Mutating a nanobody against a Virgibacillus glyoxalase family protein

The target is a glyoxalase/bleomycin resistance protein/dioxygenase superfamily protein from Virgibacillus: MAFYYEKLDHVQLTAPKDEEQTAKAIYVHVLGFKEMNKPENLQKNGGIWLQSGDVHIHICVEEPFVPARKAHPAIYVKHLDELKQYLQDHDVAYLEDERWPNYKRFYVSDPFGNRLEFLEKS

The starting binder is a nanobody, numbered sequentially along its chain: QVQLQESGGGLVQPGGSLRLSCAASGTLDINFPTGWYRQAPGKERELVASIFQRSITAYAESVEGRFTISRDNVKNTLYLQMNSLKPEDTAMYYCRDGRTQSWGQGTQVTVSS

Here is the predicted structure of the unmutated complex.
């Protein structure tokens, strides 16, 4: 074939209108993502773009807002046990899941009901 | 559907304090944010403060260090302690439940000498 899929460029998650500071409280100030500049023509739409290494998350405004039920990103993390301890130290709730053999993983919810899966191969 | 009722607004001089309360008719889900918003005449409604889970808080830059949000999960009540009030804090203040997207009716805060 004359093309190939290279990588997942980003994931889009949704939030209600006017919740950029609420998003920053967990994604930037706790989880350590960096806020990225949006293209000028997209800044009026609200939301926030986030990056940590090759992980890119776009929080986009949805009106009317309905939280996702099951759809979620899974983020591979080096030193996942260190992330778990860090979340404990910052009083952030998480839910462990041991159903996948040979993987450690847990879930964190953001303020908008988006589920984030963090995992590492055992 | 949750009903929200704000109280505690009023007229206060610059530098004064007020404590706003928001009583909810049902349980506020800590897995969603609950917050205070304000709208001054001729302006769009803006976030003032929100709280998520036990202690993850967000504040507008203009109020950080002066306002404190808290939530009493037993009473299903959200609070906003407002200290060092300024004329630019004059607005109608609303609480909002993040799960249901419900708004209260608002309580007026007026800061004037």
């Amino acid at each position: 074939m004359a093309f190939y899929y290279e990588k997942l460029d980003h994931v889009q998650l949704t939030a209600p209108k006017d919740e950029e500071q609420t998003a920053k409280a967990i994604y930037v100030h706790v989880l350590g993502f960096k806020e990225m500049n949006k293209p000028e023509n997209l800044q009026k739409n609200g939301g926030i773009w986030l990056q940590s290494g090759d992980v890119h998350i776009h929080i986009c405004v949805e009106e009317p807002f309905v939280p996702a039920r099951k759809a979620h990103p899974a983020i591979y993390v080096k030193h996942l046990d260190e992330l778990k301890q860090y979340l404990q130290d910052h009083d952030v709730a998480y839910l462990e899941d041991e159903r996948w053999p040979n993987y450690k993983r847990f879930y964190v919810s953001d303020p908008f009901g988006n589920r984030l899966e963090f995992l590492e191969k055992s | 559907q949750v009903q929200l009722q704000e109280s505690g607004g009023g007229l206060v001089q610059p530098g004064g304090s007020l404590r706003l309360s928001c009583a909810a008719s049902g349980t506020l889900d800590i897995n969603f944010p609950t917050g205070w918003y304000r709208q001054a005449p001729g302006k769009e409604r803006e976030l003032v403060a929100s709280i998520f889970q036990r202690s993850i808080t967000a504040y507008a830059e203009s109020v950080e260090g002066r306002f404190t949000i808290s939530r009493d999960n037993v009473k299903n009540t959200l609070y906003l302690q407002m200290n060092s009030l300024k004329p630019e804090d004059t607005a109608m203040y609303y609480c909002r439940d993040g799960r249901t997207q419900s708004w209260g009716q608002g309580t007026q805060v007026t800061v004037s000498s």

All structures and changes in binding described here are predictions, not measurements.

The mutations S50K and F52Y, both in CDR2, may render the binder far less potent at binding than its parent, the best design so far and here the starting sequence. In the parent, Ser50 hydrogen bonds to the target's helical Thr22, and Phe52 rests against the target's Ser109, Asp110 and Pro111. The variant has no reliably modelled placement on the target. A long, charged lysine may not fit where serine does, and tyrosine adds a hydroxyl that needs room, but either mutation could be responsible.

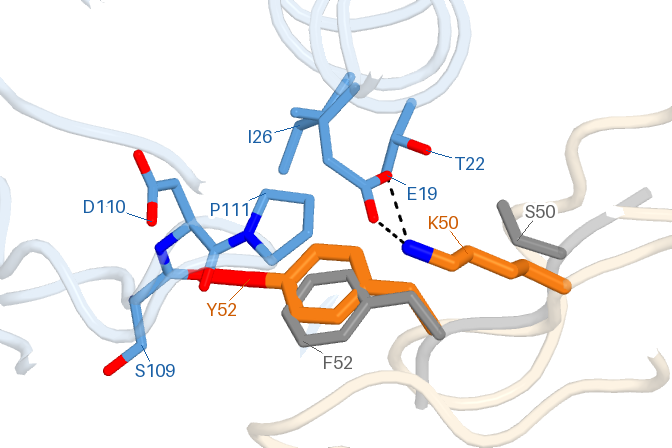
S50K and F52Y near target residues Thr22, Ser109, Asp110 and Pro111, with old side chains in gray, new ones in orange and the target's residues in blue. Each close-up shows one of several predicted models, with close polar atoms joined by dashes; a bond that most other predictions lack is treated as absent in the text.

When introduced into the same parent, Q53G and R54K are predicted to impair binding severely. These CDR2 residues meet a target loop, where Gln53 hydrogen bonds to the backbone of Ala93 and Arg54 forms a salt bridge with Asp91. The variant's position is too uncertain to assign new contacts. Lysine keeps the positive charge, whereas glycine removes a side chain and makes the backbone more flexible, so Q53G is the more obvious suspect, though it is not isolated.

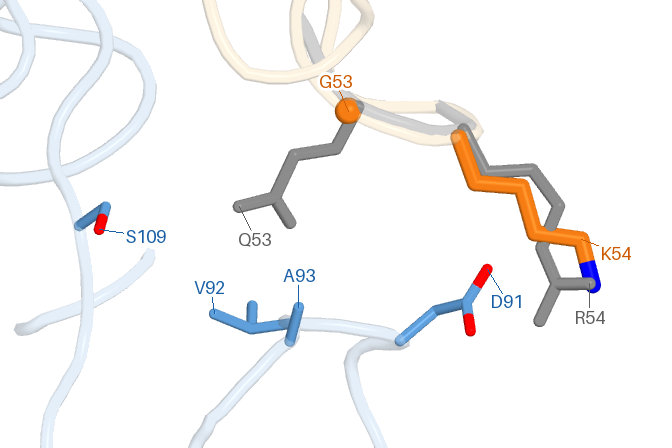
Q53G and R54K, laid onto the parent's pose, near target residues Asp91, Val92 and Ala93.

The F52M variant's predicted grip on the target is much looser than before. With this single mutation, the ring that lies against the target's Ser109 to Pro111 is gone and no dependable complex emerges. Methionine is hydrophobic too, so the site probably calls for the flat, rigid shape of phenylalanine as well as its nonpolar character.

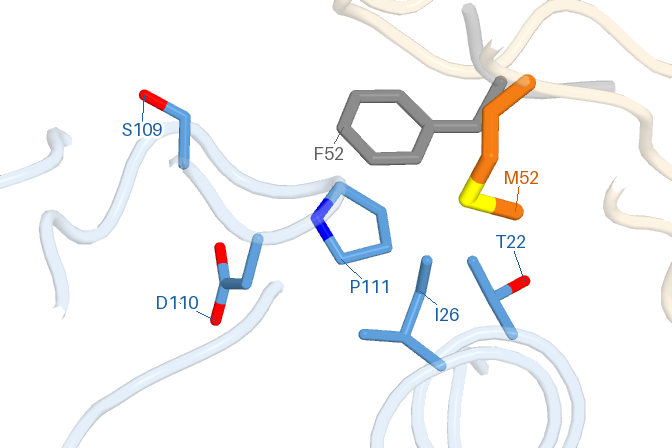
F52M among target residues Thr22, Ile26, Ser109, Asp110 and Pro111.

F32L and Q53M in the binder are expected to lower affinity greatly. The parent's Phe32, in CDR1, contacts the target's Pro67, Phe112 and Gly113. Leucine offers less surface for that job, and methionine lacks the amide with which Gln53 can hydrogen bond to the target's backbone. The variant cannot be placed with confidence, and the two effects cannot be separated.

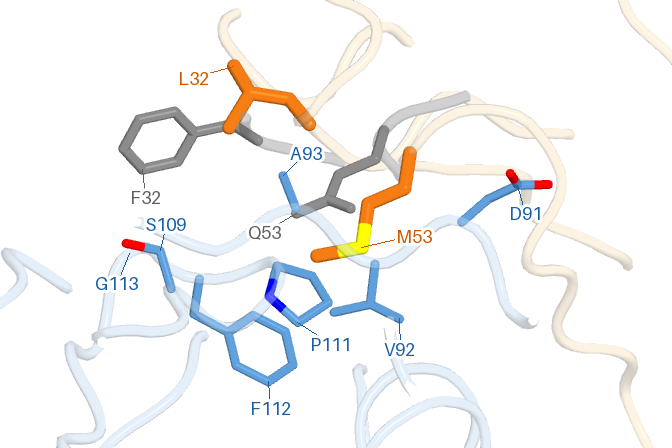
F32L and Q53M with target residues Ala93, Pro111, Phe112 and Gly113.

For P33R with R54H, the predicted binding verdict is favorable. Pro33, in CDR1, touches the target's Thr22 and Pro111. Arg33 keeps these contacts, reaches the target's Phe112 and forms a salt bridge with its Glu19. It also makes a backbone-to-backbone hydrogen bond with Pro111, plausibly because it has the backbone NH that proline lacks. His54 stays against the target's Asp91 without the old salt bridge. Elsewhere, the binder's framework residue Tyr37 adds packing against Glu19, while its Phe32 loses the target's Pro67. The new contacts point to position 33 as the source of the gain, without proving it. This variant becomes the parent.

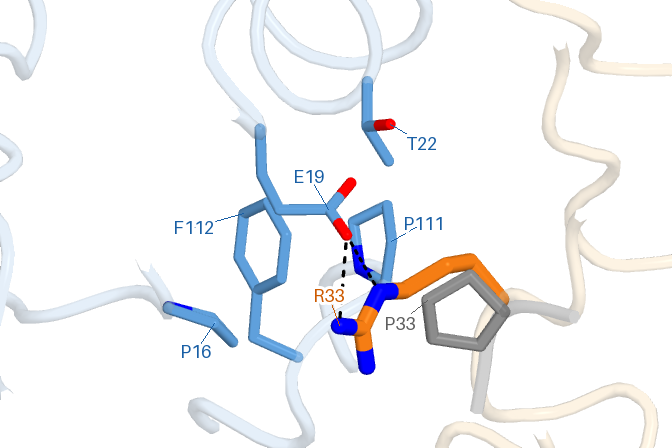
P33R with target residues Glu19, Thr22, Pro111 and Phe112.

The complex formed with the binder bearing F52Y and I56A is predicted to be much looser than with the new parent. There, Phe52 lies against the target's Asp110 and Pro111, and Ile56, also in CDR2, covers Ala25 on the target's helix. No trustworthy arrangement is found for the variant. Alanine gives up most of isoleucine's hydrophobic surface, and the tyrosine hydroxyl may be unwelcome, though F52Y again comes with a second mutation.

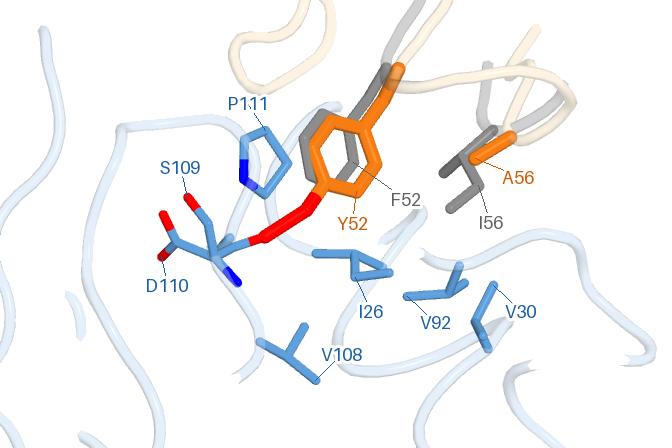
F52Y and I56A near target residues Ile26, Ser109, Asp110 and Pro111.

R33Q may render the binder more potent at binding than its parent. Gln33 trades the salt bridge with the target's Glu19 for a hydrogen bond and gives up Phe112, while keeping its contacts with Thr22 and Pro111, including the backbone hydrogen bond. The binder's Phe32 regains the target's Pro67, and Gln101 in CDR3 now meets the target's Phe65. A positive charge at position 33 is thus dispensable, and the neutral side chain may let the surrounding loops settle better. R33Q is carried forward.

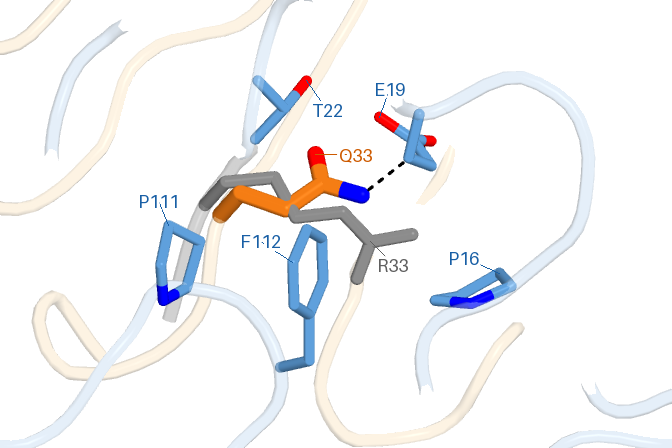
R33Q with target residues Glu19, Thr22, Pro111 and Phe112.

When introduced into this binder, Q33Y and R99K are predicted to improve binding. Tyr33 loses glutamine's hydrogen bond to the target's Glu19, but spreads across Pro16, Glu19, Thr22, Pro111 and Phe112 and preserves the backbone hydrogen bond with Pro111. A broad aromatic ring is well suited to lying among prolines and a phenylalanine. Position 99, in CDR3, only grazes the target's Pro67 as either arginine or lysine. Tyrosine is therefore the likelier contributor, although the mutations are assessed together. Both pass into the next parent.

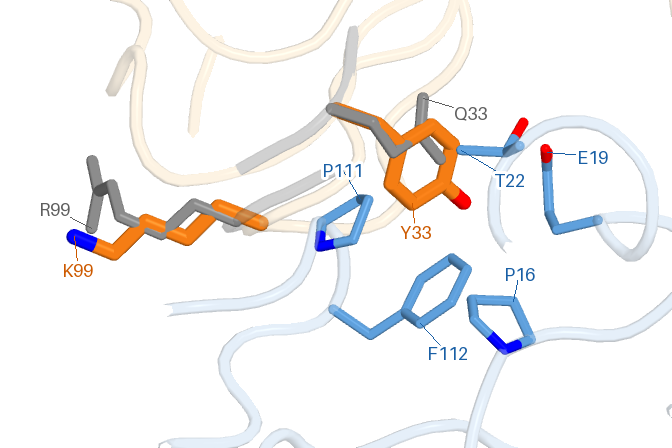
Q33Y and R99K, with target residues Pro16, Glu19, Thr22, Pro111 and Phe112.

With S55K and A58I in CDR2, the variant's modelled grip on the target is looser than before. Ser55 has no lasting contact, whereas Lys55 forms a salt bridge with the target's Asp91. Ala58 touches the target's Gln21, and Ile58 extends to Thr22 and Ala25 as well. The binder's Tyr33 also gains a hydrogen bond to the target's Glu19. However, Ser50 loses its hydrogen bond to the target's Thr22, and Ile56 loses a contact that the parent makes with the target's Ile26. The bulkier isoleucine may wedge CDR2 away from the helix, so that new contacts come at the cost of more useful ones.

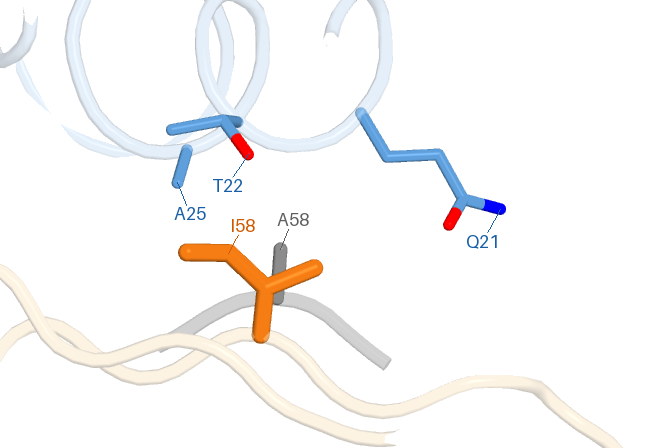
A58I beside target residues Gln21, Thr22 and Ala25.

S50R and F52L in the binder are expected to lower affinity sharply. The parent's Ser50 hydrogen bonds to the target's Thr22, and its Phe52 now sits among the target's Ile26, Asp110 and Pro111. The variant yields no well-defined complex. As in the first variant, a long cation replaces the small serine while the phenyl ring is altered, so crowding at position 50 and a poorer fit at position 52 are both possible causes.

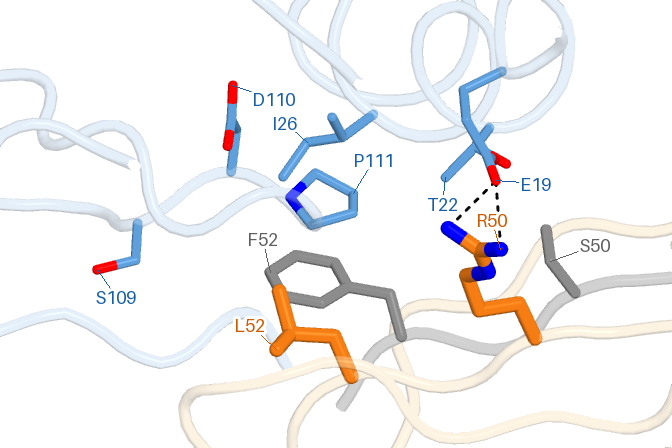
S50R and F52L near target residues Thr22, Ile26, Asp110 and Pro111.

For F52E with H54G, the predicted verdict is strongly unfavorable, and the binder's placement again becomes uncertain. Glutamate would bring a negative charge next to the target's nonpolar Ile26 and Pro111 and its acidic Asp110, a poor setting on both counts. His54 only brushes the target's Asp91 in the parent, so little direct contact is at stake there, although glycine could loosen the loop.

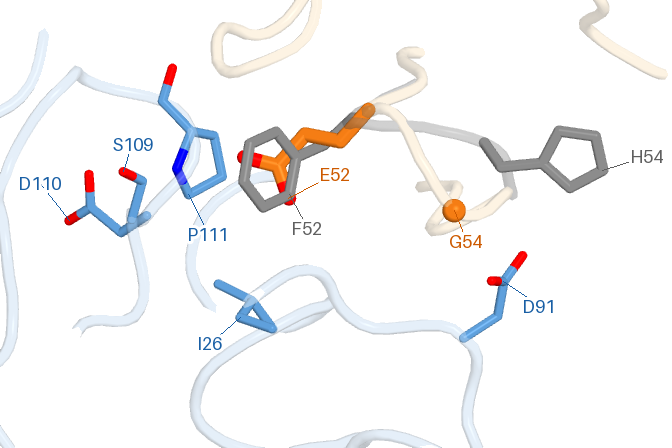
F52E and H54G, laid onto the parent's pose, with target residues Ile26, Asp91, Asp110 and Pro111.

The complex formed with the binder bearing F32M is predicted to be about as tight as the parent's. Met32 reaches the same target residues as Phe32, namely Pro67, Phe112 and Gly113. An aromatic ring appears unnecessary here if a long, flexible hydrophobic chain can cover the same ground. With no clear gain, the parent keeps Phe32.

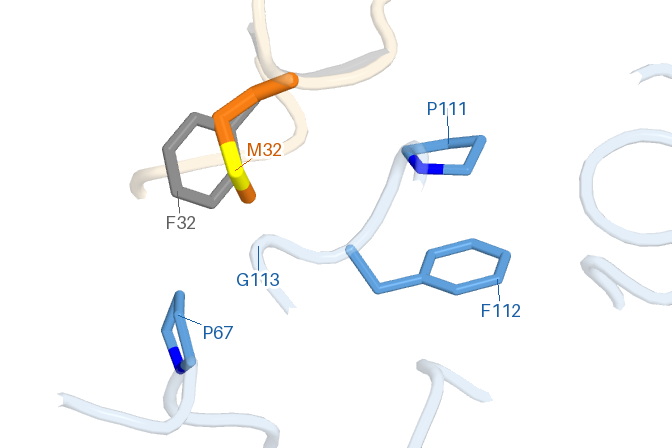
F32M against target residues Pro67, Phe112 and Gly113.

F32L, this time alone, may render the binder far less potent at binding than the parent. Leu32 still touches the target's Phe112 but loses Pro67 and Gly113, and the parent's salt bridge from Arg96 in CDR3 to the target's Glu19 disappears too. The comparison with methionine suggests that reach and shape matter, since the shorter, branched leucine fails to span the patch. It may also have contributed to the earlier decline with Q53M.

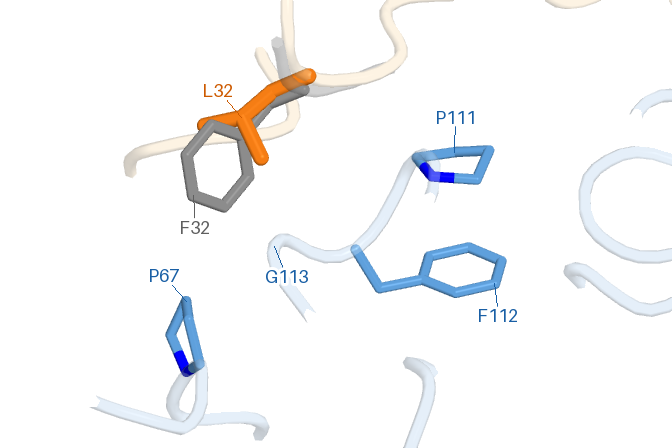
F32L with target residues Pro67, Phe112 and Gly113.

When introduced into the parent, Y33Q and S55H are predicted to impair binding. Gln33 recovers its hydrogen bond to the target's Glu19 but gives up tyrosine's contacts with Pro16 and Phe112, and the binder's Gln101 also loses Pro16. In place of the uninvolved Ser55, histidine touches the target's Asp91 and hydrogen bonds to the backbone of its His90. The binder's Asn31 gains a backbone hydrogen bond to the target's Ser109. The result fits the idea that tyrosine's broad packing outweighs added polar contacts, though His55 may carry a cost of its own.

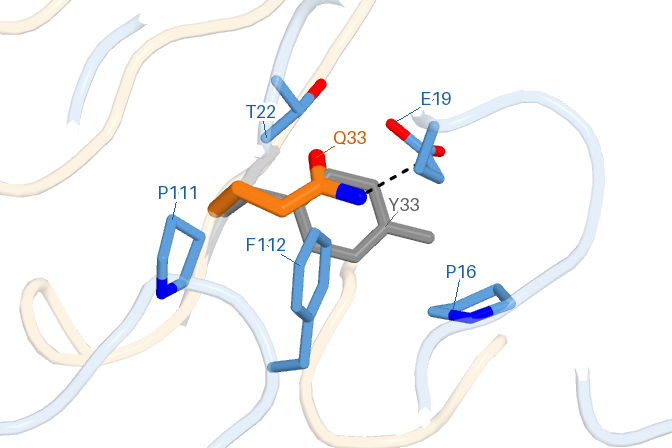
Y33Q with target residues Pro16, Glu19, Thr22, Pro111 and Phe112.

With Y33F and S50G, the variant's predicted grip is far looser than before. Each mutation removes a hydroxyl. Phe33 keeps the target's Thr22 and Pro111, including the backbone hydrogen bond, but no longer reaches Pro16, Glu19 or Phe112. Gly50 loses the hydrogen bond to Thr22 and makes no stable contact. The binder's Phe32, Ile56 and Ala58 also let go of the target's Pro67, Ile26 and Gln21, respectively. Such widespread losses suggest that one or both of the replaced side chains help seat the whole binder.

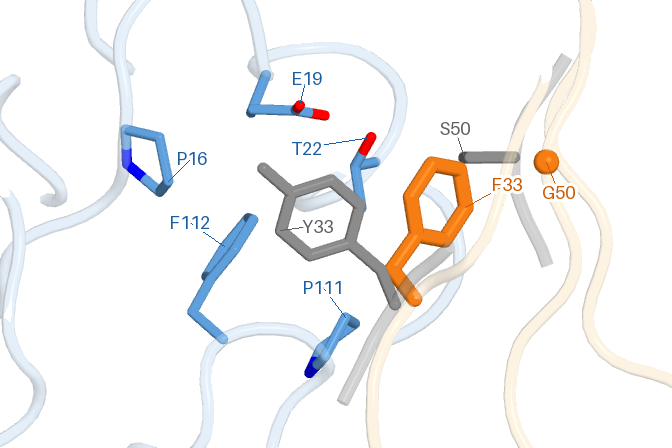
Y33F and S50G with target residues Pro16, Glu19, Thr22, Pro111 and Phe112.

F52I and T57L in the binder are expected to lower affinity substantially. Ile52 keeps the target's Pro111 and picks up Thr22, but loses phenylalanine's contacts with Ile26 and Asp110. Position 57, in CDR2, only skims the target's Ala25 as either threonine or leucine. The contacts thus implicate position 52, where a branched aliphatic chain seems unable to fill the ring's place, although an indirect effect of T57L remains possible.

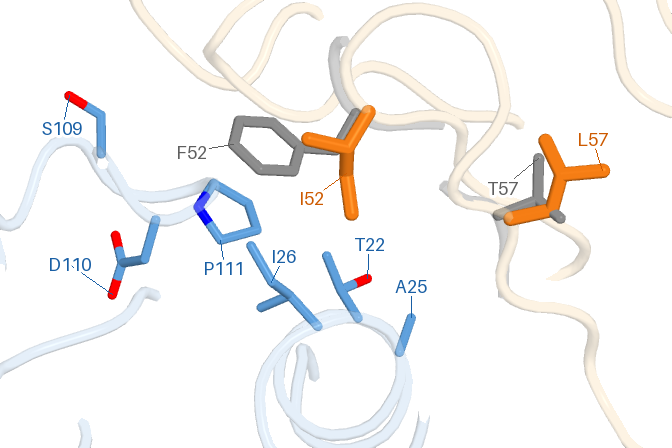
F52I and T57L with target residues Thr22, Ala25, Ile26, Asp110 and Pro111.

For S50D with Q101S, the predicted binding verdict is strongly unfavorable. Asp50 preserves serine's hydrogen bond to the target's Thr22 and also presses against that residue, but it puts a negative charge close to the target's Glu19. In CDR3, Gln101 lies against the target's Pro16 and Phe65, whereas the shorter Ser101 has only a glancing contact with Phe65. Charge repulsion and lost packing could each contribute.

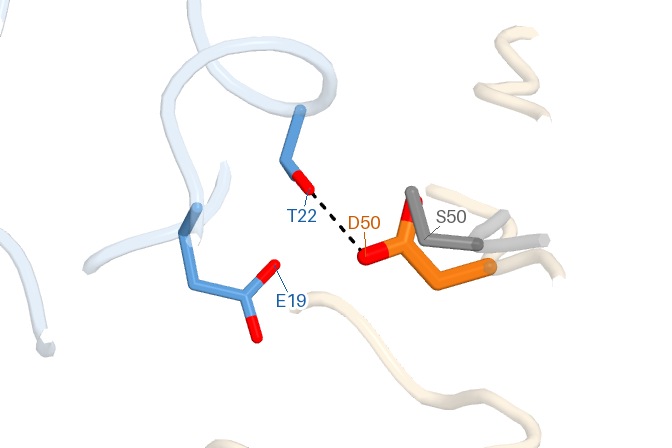
S50D beside target residues Glu19 and Thr22.

The best design overall is the parent established by Q33Y and R99K. It differs from the start by P33Y, R54H and R99K, has a confidently modelled interface and is predicted to bind far better. Its sequence is: QVQLQESGGGLVQPGGSLRLSCAASGTLDINFYTGWYRQAPGKERELVASIFQHSITAYAESVEGRFTISRDNVKNTLYLQMNSLKPEDTAMYYCRDGKTQSWGQGTQVTVSS

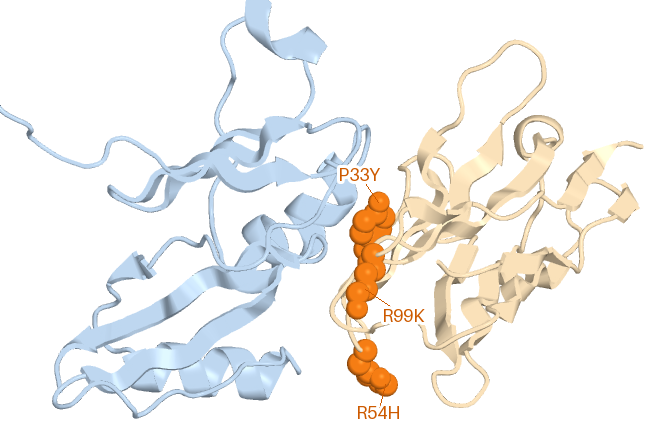
The final complex, with the target in pale blue, the binder in pale orange and the side chains that differ from the start as orange spheres.

The predictions favor a binder that covers the target's loop at Pro111 and Phe112 together with its helix from Gln21 to Ile26. At binder position 33 they favor tyrosine, which combines broad packing with a backbone hydrogen bond to Pro111. Position 32 needs a hydrophobic side chain that spans the target's Pro67, Phe112 and Gly113, as phenylalanine and methionine do and leucine does not. Position 52 is best left as phenylalanine, between the target's Ile26 and Pro111: every variant that replaces it fares far worse, though only methionine is tried alone.

Around this core, the favored design has a small, neutral Ser50 bonded to the target's Thr22, Gln53 bonded to the backbone of its Ala93, and Ile56 and Ala58 against its helix. The binder's Tyr37 and Arg96 engage the target's Glu19, and Gln101 lies on the target's Pro16 and Phe65. Support for these residues is less direct, coming from paired mutations or from contacts alone. The predictions argue against charge or bulk at position 50, and against adding contacts near the target's Asp91 at the expense of the packing and hydrogen bonds at the center of the interface.